The target, a polyketide cyclase from Actinomycetota: MARYVTTIPSSKTPAEAFAYMADLRNFSEWDRNIIKVEQIEGNGPGLNTVFDITVRGMGGKPSVLRYKTVEFDEHTNILVKGRNTLFTSIDRVTVVPTATGCDVTYDAILTANWIVAPMNLVLGAVFNKVGNAATKGLRRVLA

The starting binder, an antibody Fv with heavy and light chains: VH: QITLKESGPTLVKPTQTLTLTCTFSGFSLSDGLVVDSWIRQPPGKALEWLALILFFDSKYNNPSLKSRLTVTKDTSKNQVVLTMTNMDPVDTATYYCARTDANYPFLYWGQGTLVTVSS VL: DIQMTQSPSSLSTSVGDRVTITCRASQGIDEDLAWYQQKPGKAPKLLIYEATSLLSGVASRFSGSGSGTDFTFTISSLQPEDVATYFCQQNDSTPITFGQGTKLEIK

Folding the sequences together gives this model.
């Protein structure tokens, strides 16, 4: 597996930053690897809501991961679990108040499932590059 | 459109080695994150996964048959080959090849070939 | 190995009826569960992946639900062309395993 953790200071209120990050349809605005997001279950963000997220895959073909929100603590924490046949993603967003707004931490884990388990040995370098690009996007949208 | 077709003998004797070939058409084997499997179905019974080969040539065999199975790939011929040693009448089944990609489990299947093992 | 147990083993019902088939995994598999339709003499056809996701081009009367160990496949209104055997399949861990199948017939 590979893990990327980044913390972005934001001048937004904790509520504003949380609402923006909790709506997975906003992911394409800050992560350039996201091609599109479609909500499959539920209406808007919330516990047990489901989104299909189309990403640029390794090997040049788009992949779809089905993300389910499995933790939803308003204004503080959201945990989403994304998966398809070959990969599993576990993404946590936490929001902590500060004197000038909040800190938003994005903590992402990508795992090659058992079928492609040897890829776990090489995911780190690729995932760091994707994470660095995502950090730049997050700085922009959370400013 | 992708098609898969199994070929090989339909009758083998006990103790013989079975060799089956899956031929792919309608795409290149180098065109993505794909996994090719062999799966069998004894008459009237459940499907049993046998083996798979990855696009980067790593392989997994079903542990219950591990020492009997060899799977190989020839990308120049667009073929995946299963070899199964020491055949027994209980191995009588329809043998399928199937393809998994990043998005879907077994999306593409061959039509299957019945292999009968008897004296 | 993860055992996949389907229920019922066979089912006979009328056109228009709601059909429910269950699949139980011997251990948790999250949502790594697929449903296939197999007609006599044919290869399986994928209908549902990731427990609940309907494959494009598959009729909307088919649906799946569940997570963990208990999964349900539903046909909301049975049609004559739905006569087949239905299988669940887990992809959470090696070896890949299938349910025993549920044979669906029309009265």
């Amino acid at each position: 597996m590979a893990r990327y953790v980044t913390t972005i200071p934001s001048s937004k209120t904790p509520a504003e930053a949380f609402a923006y990050m909790a709506d997975l349809r906003n992911f394409s605005e800050w992560d350039r690897n996201i091609i599109k997001v479609e909500q499959i279950e539920g209406n808007g963000p919330g516990l047990n809501t489901v989104f299909d997220i189309t990403v640029r895959g390794m090997g040049g073909k788009p992949s779809v991961l089905r993300y389910k929100t499995v933790e939803f603590d308003e204004h503080t924490n959201i945990l989403v679990k994304g998966r398809n046949t070959l990969f599993t993603s576990i993404d946590r967003v936490t929001v902590v108040p500060t004197a000038t707004g909040c800190d938003v931490t994005y903590d992402a884990i990508l795992t090659a499932n058992w079928i492609v388990a040897p890829m776990n040995l090489v995911l780190g370098a690729v995932f760091n590059k994707v994470g660095n690009a995502a950090t730049k996007g997050l700085r922009r949208v959370l400013a | 459109q992708i098609t898969l077709k199994e070929s090989g003998p339909t009758l083998v004797k006990p103790t013989q080695t079975l060799t089956l070939t899956c031929t792919f058409s309608g795409f290149s084997l180098s065109d993505g994150l794909v996994v090719d499997s062999w799966i069998r179905q004894p008459p009237g019974k459940a499907l049993e996964w046998l083996a798979l080969i990855l696009f980067f040539d790593s392989k997994y065999n079903n542990p219950s048959l591990k020492s009997r199975l060899t799977v190989t790939k020839d990308t120049s011929k667009n073929q995946v080959v299963l070899t199964m040693t020491n055949m027994d009448p209980v191995d009588t089944a329809t043998y399928y090849c199937a393809r998994t990609d990043a998005n879907y489990p077994f999306l593409y299947w061959g039509q299957g070939t019945l292999v009968t093992v008897s004296s | 190995d993860i055992q996949m147990t389907q229920s019922p083993s066979s089912l006979s019902t009328s056109v228009g009826d709601r059909v429910t088939i269950t699949c139980r995994a011997s251990q948790g598999i999250d949502e790594d569960l697929a449903w296939y339709q197999q007609k006599p003499g044919k290869a399986p056809k994928l209908l549902i992946y990731e427990a609940t996701s309907l494959l494009s081009g598959v009729a909307s009367r088919f649906s799946g639900s569940g997570s963990g160990t208990d999964f349900t496949f539903t046909i909301s209104s049975l049609q004559p062309e739905d006569v087949a055997t239905y299988f669940c399949q887990q992809n959470d861990s090696t070896p890949i395993t299938f349910g025993q199948g549920t044979k669906l017939e029309i009265k």

The site had a greasy side, formed by target W114, I115, V116, P118 and M119 along with L86 and F87, and a polar side around K61 to R66 and R83 to T85. At the start, heavy CDR-H1 and CDR-H2 and light CDR-L3 covered the greasy side, heavy CDR-H3 made hydrogen bonds on the polar side, and light D30 and D32 formed salt bridges with target R83. Numbering runs sequentially along each chain and follows no antibody scheme. All structures and binding effects here were computed, not measured.

Trial 1 combined heavy D31H and light S93M, and the variant was predicted to bind worse than the start. Heavy D31 had made no steady contact, and light S93 only grazed target W114. The variant could not be placed reliably on the target, so the contacts left the loss unexplained.

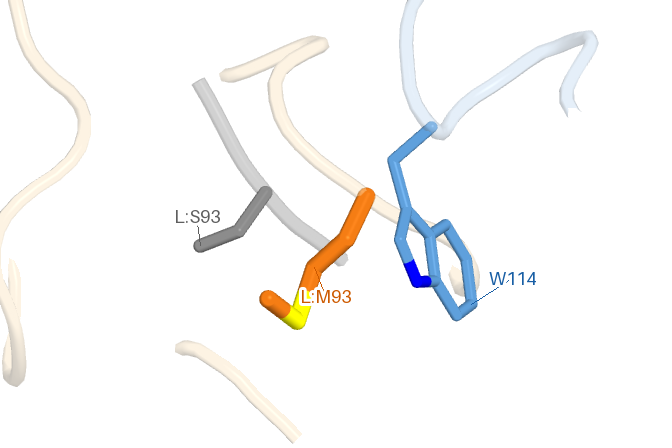
Light S93M beside target W114, with the old side chain in gray, the new one in orange and the target in blue. These views use one predicted model apiece and draw its polar contacts as dashes; some don't hold up in repeat predictions, and the text doesn't count them.

Trial 2, heavy P105Y with light S93L, seemed to hurt predicted binding badly. Heavy P105 had brushed target T85, and the variant had no trustworthy pose. Losing a rigid proline may have reshaped CDR-H3, or leucine may have crowded target W114, but the pairing could not separate these possibilities.

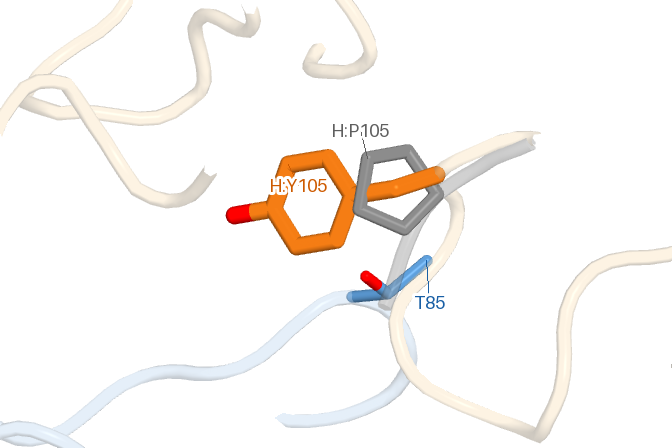
Heavy P105Y near target T85, with the variant laid onto the earlier design's pose.

In trial 3, heavy L33I was expected to weaken the complex. The leucine had rested against target M58 and F87, whereas the isoleucine variant found no convincing placement. The two residues are equally large, but isoleucine branches closer to the backbone, which suggests that shape mattered here.

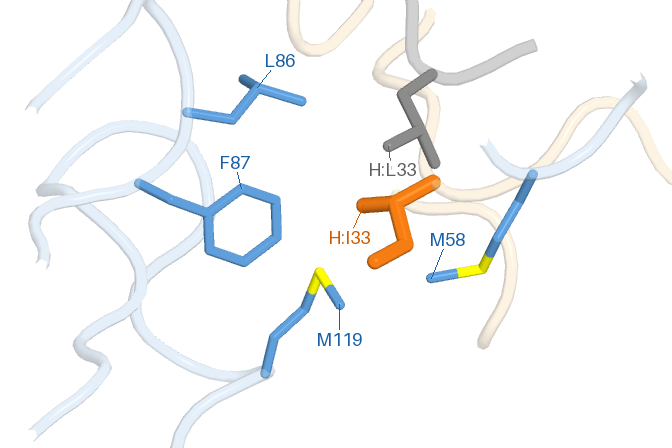
Heavy L33I with target M58, L86, F87 and M119.

Trial 4 paired light T94P with light I96M, and the computed verdict was stabilizing. Both positions kept their packing against target W114, and the methionine also reached I115. Elsewhere, heavy L33 gained target M119, while heavy L54 left I115, heavy T100 eased off T85, and heavy Y60 lost its hydrogen bond to the W114 backbone. Proline may have steadied CDR-L3 while flexible methionine filled space, though neither was tested alone. This became the best design so far.

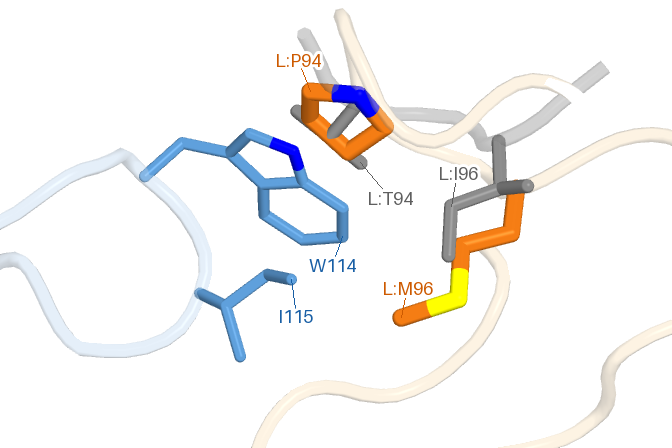
Light T94P and I96M with target W114 and I115.

Trial 5 added heavy L29D, and predicted affinity improved on the best design so far. Neither leucine nor aspartate held a steady contact with the target, but nearby heavy L33 picked up packing against target L86 and V116. The benefit was probably indirect, perhaps through a change in how CDR-H1 sat. The substitution was carried forward.

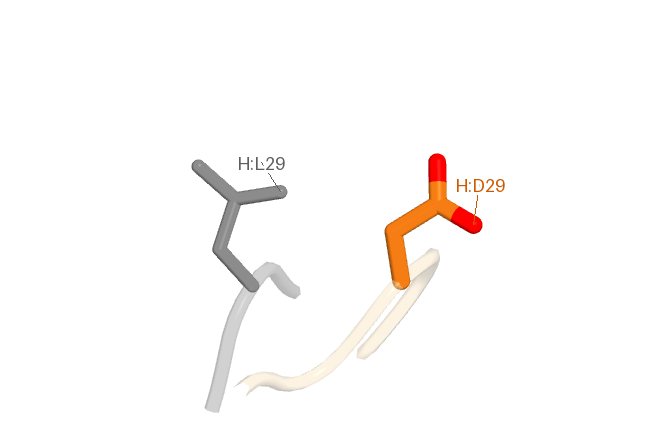
Heavy L29D, with the old binder laid onto the new pose and no target residue close enough to draw.

The trial 6 variant, heavy S58I with heavy D101F, was modelled as binding far worse. Heavy S58 had lain against target P118, and heavy D101 had skimmed K61, T85 and L86. No reliable pose emerged. Replacing an acid near a lysine with an aromatic ring was a plausible cost, although the isoleucine could also have been responsible.

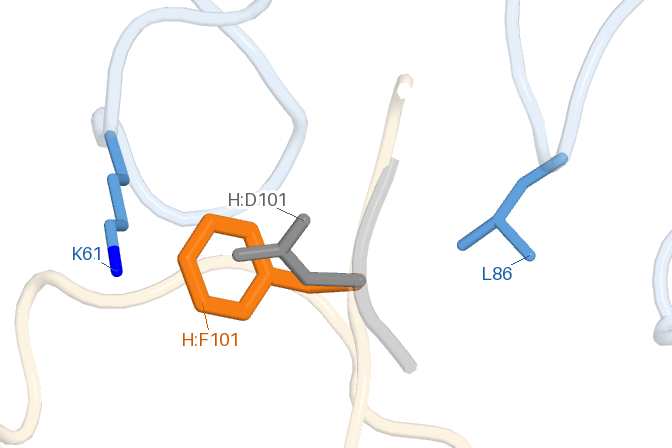
Heavy D101F near target K61 and L86, with the variant laid onto the earlier design's pose.

Trial 7, heavy D57N with heavy A102S, seemed to do little to predicted binding. Heavy position 57 had no steady contact in either form. Serine kept the alanine's backbone hydrogen bond with target T85 and its packing on L86, and added hydrogen bonds to S63 and N84. Such bonds may only repay the cost of displacing water, and the pair was not kept.

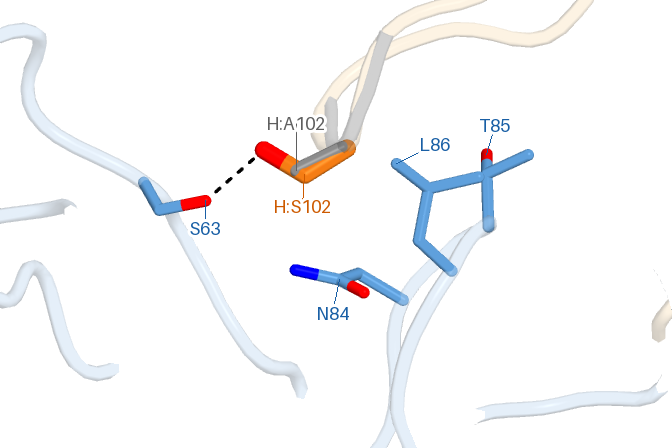
Heavy A102S with target S63, N84, T85 and L86.

Heavy L52M, in trial 8, was expected to loosen the complex. Methionine touched target W114 and I115 just as leucine had, but heavy L33 lost V116 and heavy N103 lost its hydrogen bond to the P62 backbone. The longer, floppier side chain may have disturbed the fit elsewhere.

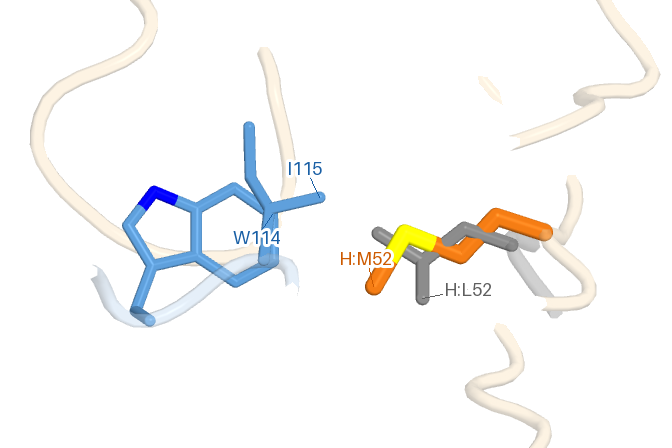
Heavy L52M with target W114 and I115.

Trial 9 made heavy N103F, which was computed to be destabilizing. Asparagine had hydrogen-bonded to the backbone of target P62 and V64, something a phenyl ring cannot do. The ring instead lay against target V64, L65, R66 and N84, and the pose shifted. New hydrogen bonds formed elsewhere to target T85 and R66, but heavy L33 lost F87 and V116, and heavy A102 lost L86. The new contacts apparently did not make up for the old.

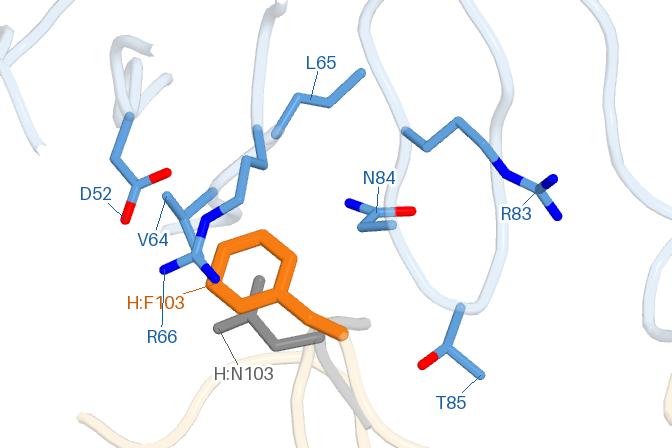
Heavy N103F with target residues including V64, L65, R66 and N84, the old binder laid onto the new pose.

With heavy A102Y in trial 10, predicted affinity fell far below that of the best design so far. Tyrosine retained the contacts with target T85 and L86, reached G57, S63 and F87, and hydrogen-bonded to the M58 backbone. Those additions did not explain the drop. Since serine had been tolerated here, the ring may simply have been too bulky to fit without strain.

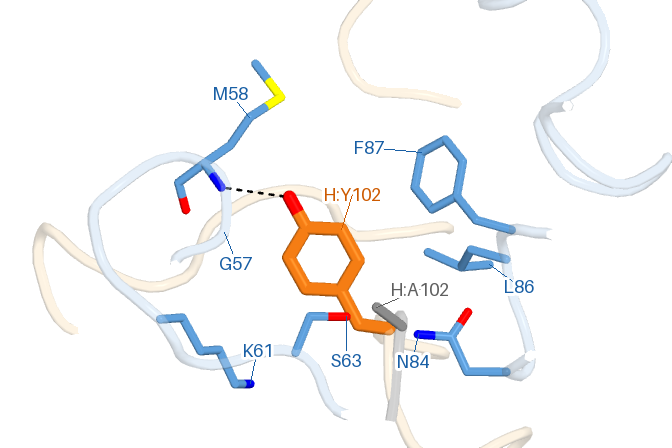
Heavy A102Y with target G57, M58, K61, S63, N84, L86 and F87.

Trial 11 combined heavy D31N and heavy G32M, and the variant was predicted to bind much worse. Glancing contacts moved from target K61 to G59 at heavy position 31, and from M58 to K61 at position 32, while heavy L33 lost V116. Removing either a charge near the lysine or the glycine's backbone freedom could have unsettled CDR-H1.

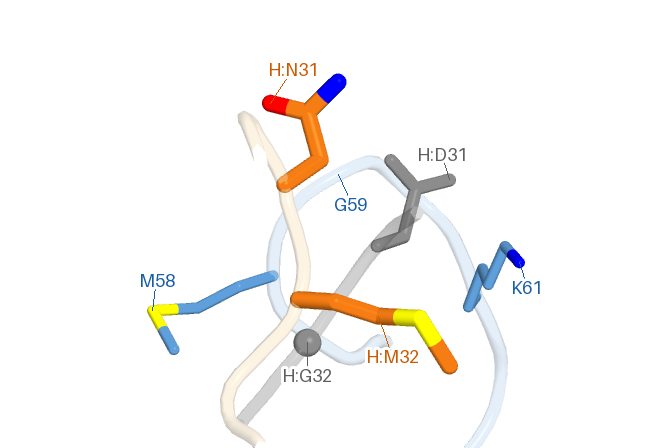
Heavy D31N and G32M with target M58, G59 and K61.

Trial 12, heavy D101Q with light P94Y, appeared to do severe harm to modelled binding. Heavy D101 had sat at the edge of target K61, and light P94 had packed against W114. With no dependable pose for the variant, the lost charge and the bulky tyrosine both remained suspects.

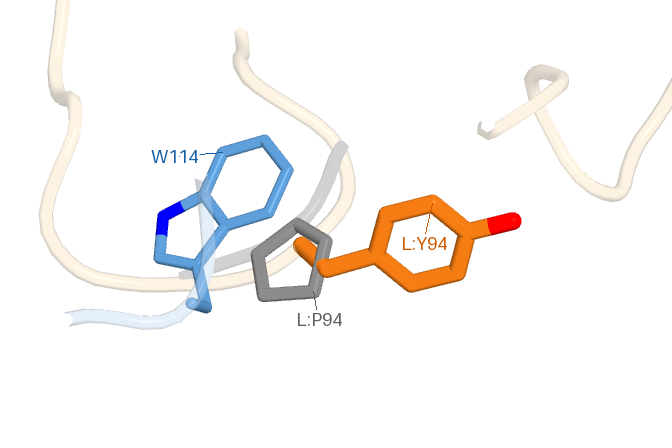
Light P94Y beside target W114.

In trial 13, heavy T100M with light S93K was expected to strengthen the complex. Threonine had only grazed target T85 and L86, whereas methionine packed against I115, a good match for a long nonpolar side chain. Heavy A102 also gained a hydrogen bond from its backbone to target T85. Light K93, like the serine, merely brushed W114. Both substitutions entered the best design so far.

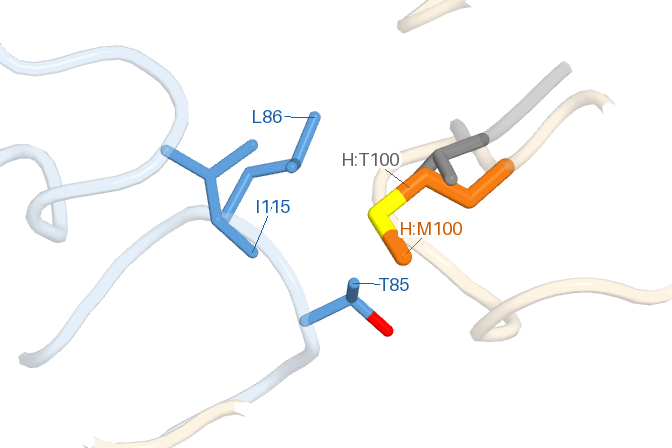
Heavy T100M with target T85, L86 and I115.

Trial 14 paired heavy L33V with heavy S58R, and the computed effect was destabilizing. Valine kept target L86 and gained M119 but gave up F87 and V116, while arginine pressed closer to P118 than serine had. Light D92 gained a salt bridge to target R83, but heavy W49 lost W114 and heavy L52 lost I115. The result echoed L33I, another early-branching side chain, although the arginine may have contributed.

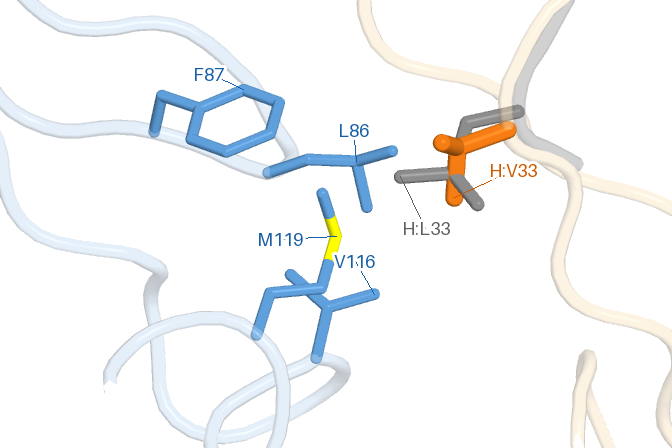
Heavy L33V with target L86, F87, V116 and M119.

Trial 15 made light K93S, and predicted affinity stayed about level with the best design so far. Either residue made only faint contact with target W114. Because this undid half of trial 13 at no clear cost, it pointed to heavy T100M as the source of that gain. The lysine stayed in place.

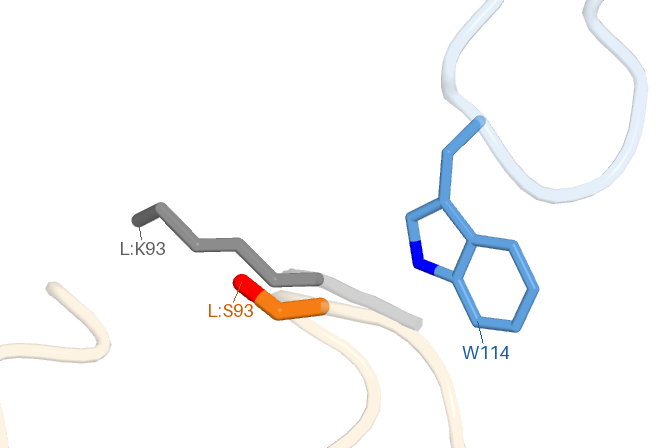
Light K93S beside target W114.

The best design overall came from trial 13 and carried heavy L29D and T100M with light S93K, T94P and I96M. It was predicted to bind far better than the start, with moderate confidence in the modelled interface.

Its sequence: VH: QITLKESGPTLVKPTQTLTLTCTFSGFSDSDGLVVDSWIRQPPGKALEWLALILFFDSKYNNPSLKSRLTVTKDTSKNQVVLTMTNMDPVDTATYYCARMDANYPFLYWGQGTLVTVSS VL: DIQMTQSPSSLSTSVGDRVTITCRASQGIDEDLAWYQQKPGKAPKLLIYEATSLLSGVASRFSGSGSGTDFTFTISSLQPEDVATYFCQQNDKPPMTFGQGTKLEIK

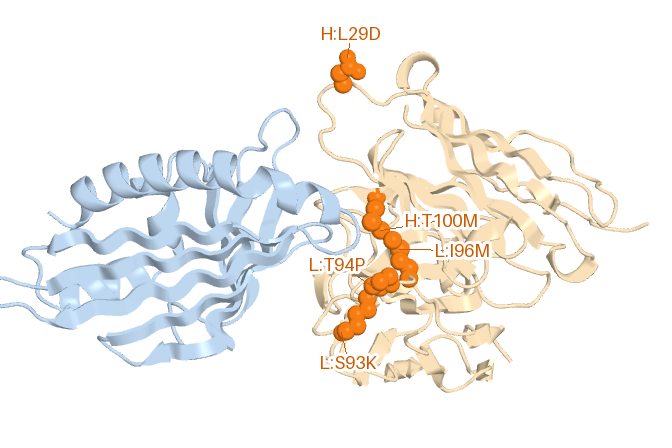
The whole final complex, with the target in pale blue, the binder in pale orange and side chains that differ from the start as orange spheres.

Against this target, the predictions favored a close nonpolar cover over W114 and I115, supplied by light P94 and M96 and heavy V35, W49, L52, Y60 and M100, with heavy L54 and F55 extending it to V116 and M119. Shape counted: methionine suited heavy position 100, but leucine was preferred at heavy 52 and at heavy 33, where it spanned target L86, F87 and V116. Away from direct contact, aspartate beat leucine at heavy 29.

On the polar side, the predictions favored a small residue at heavy 102 with its backbone bonded to target T85, and asparagine at heavy 103 to meet the target's backbone. The best model also placed acids at light 30 and 32 against target R83, and at heavy 101 against K61. They argued against aromatic rings at heavy 102 and 103 and, less firmly because the substitutions came in pairs, against replacing heavy D31, G32, D101 or P105. Extra contacts alone did not ensure better predicted binding.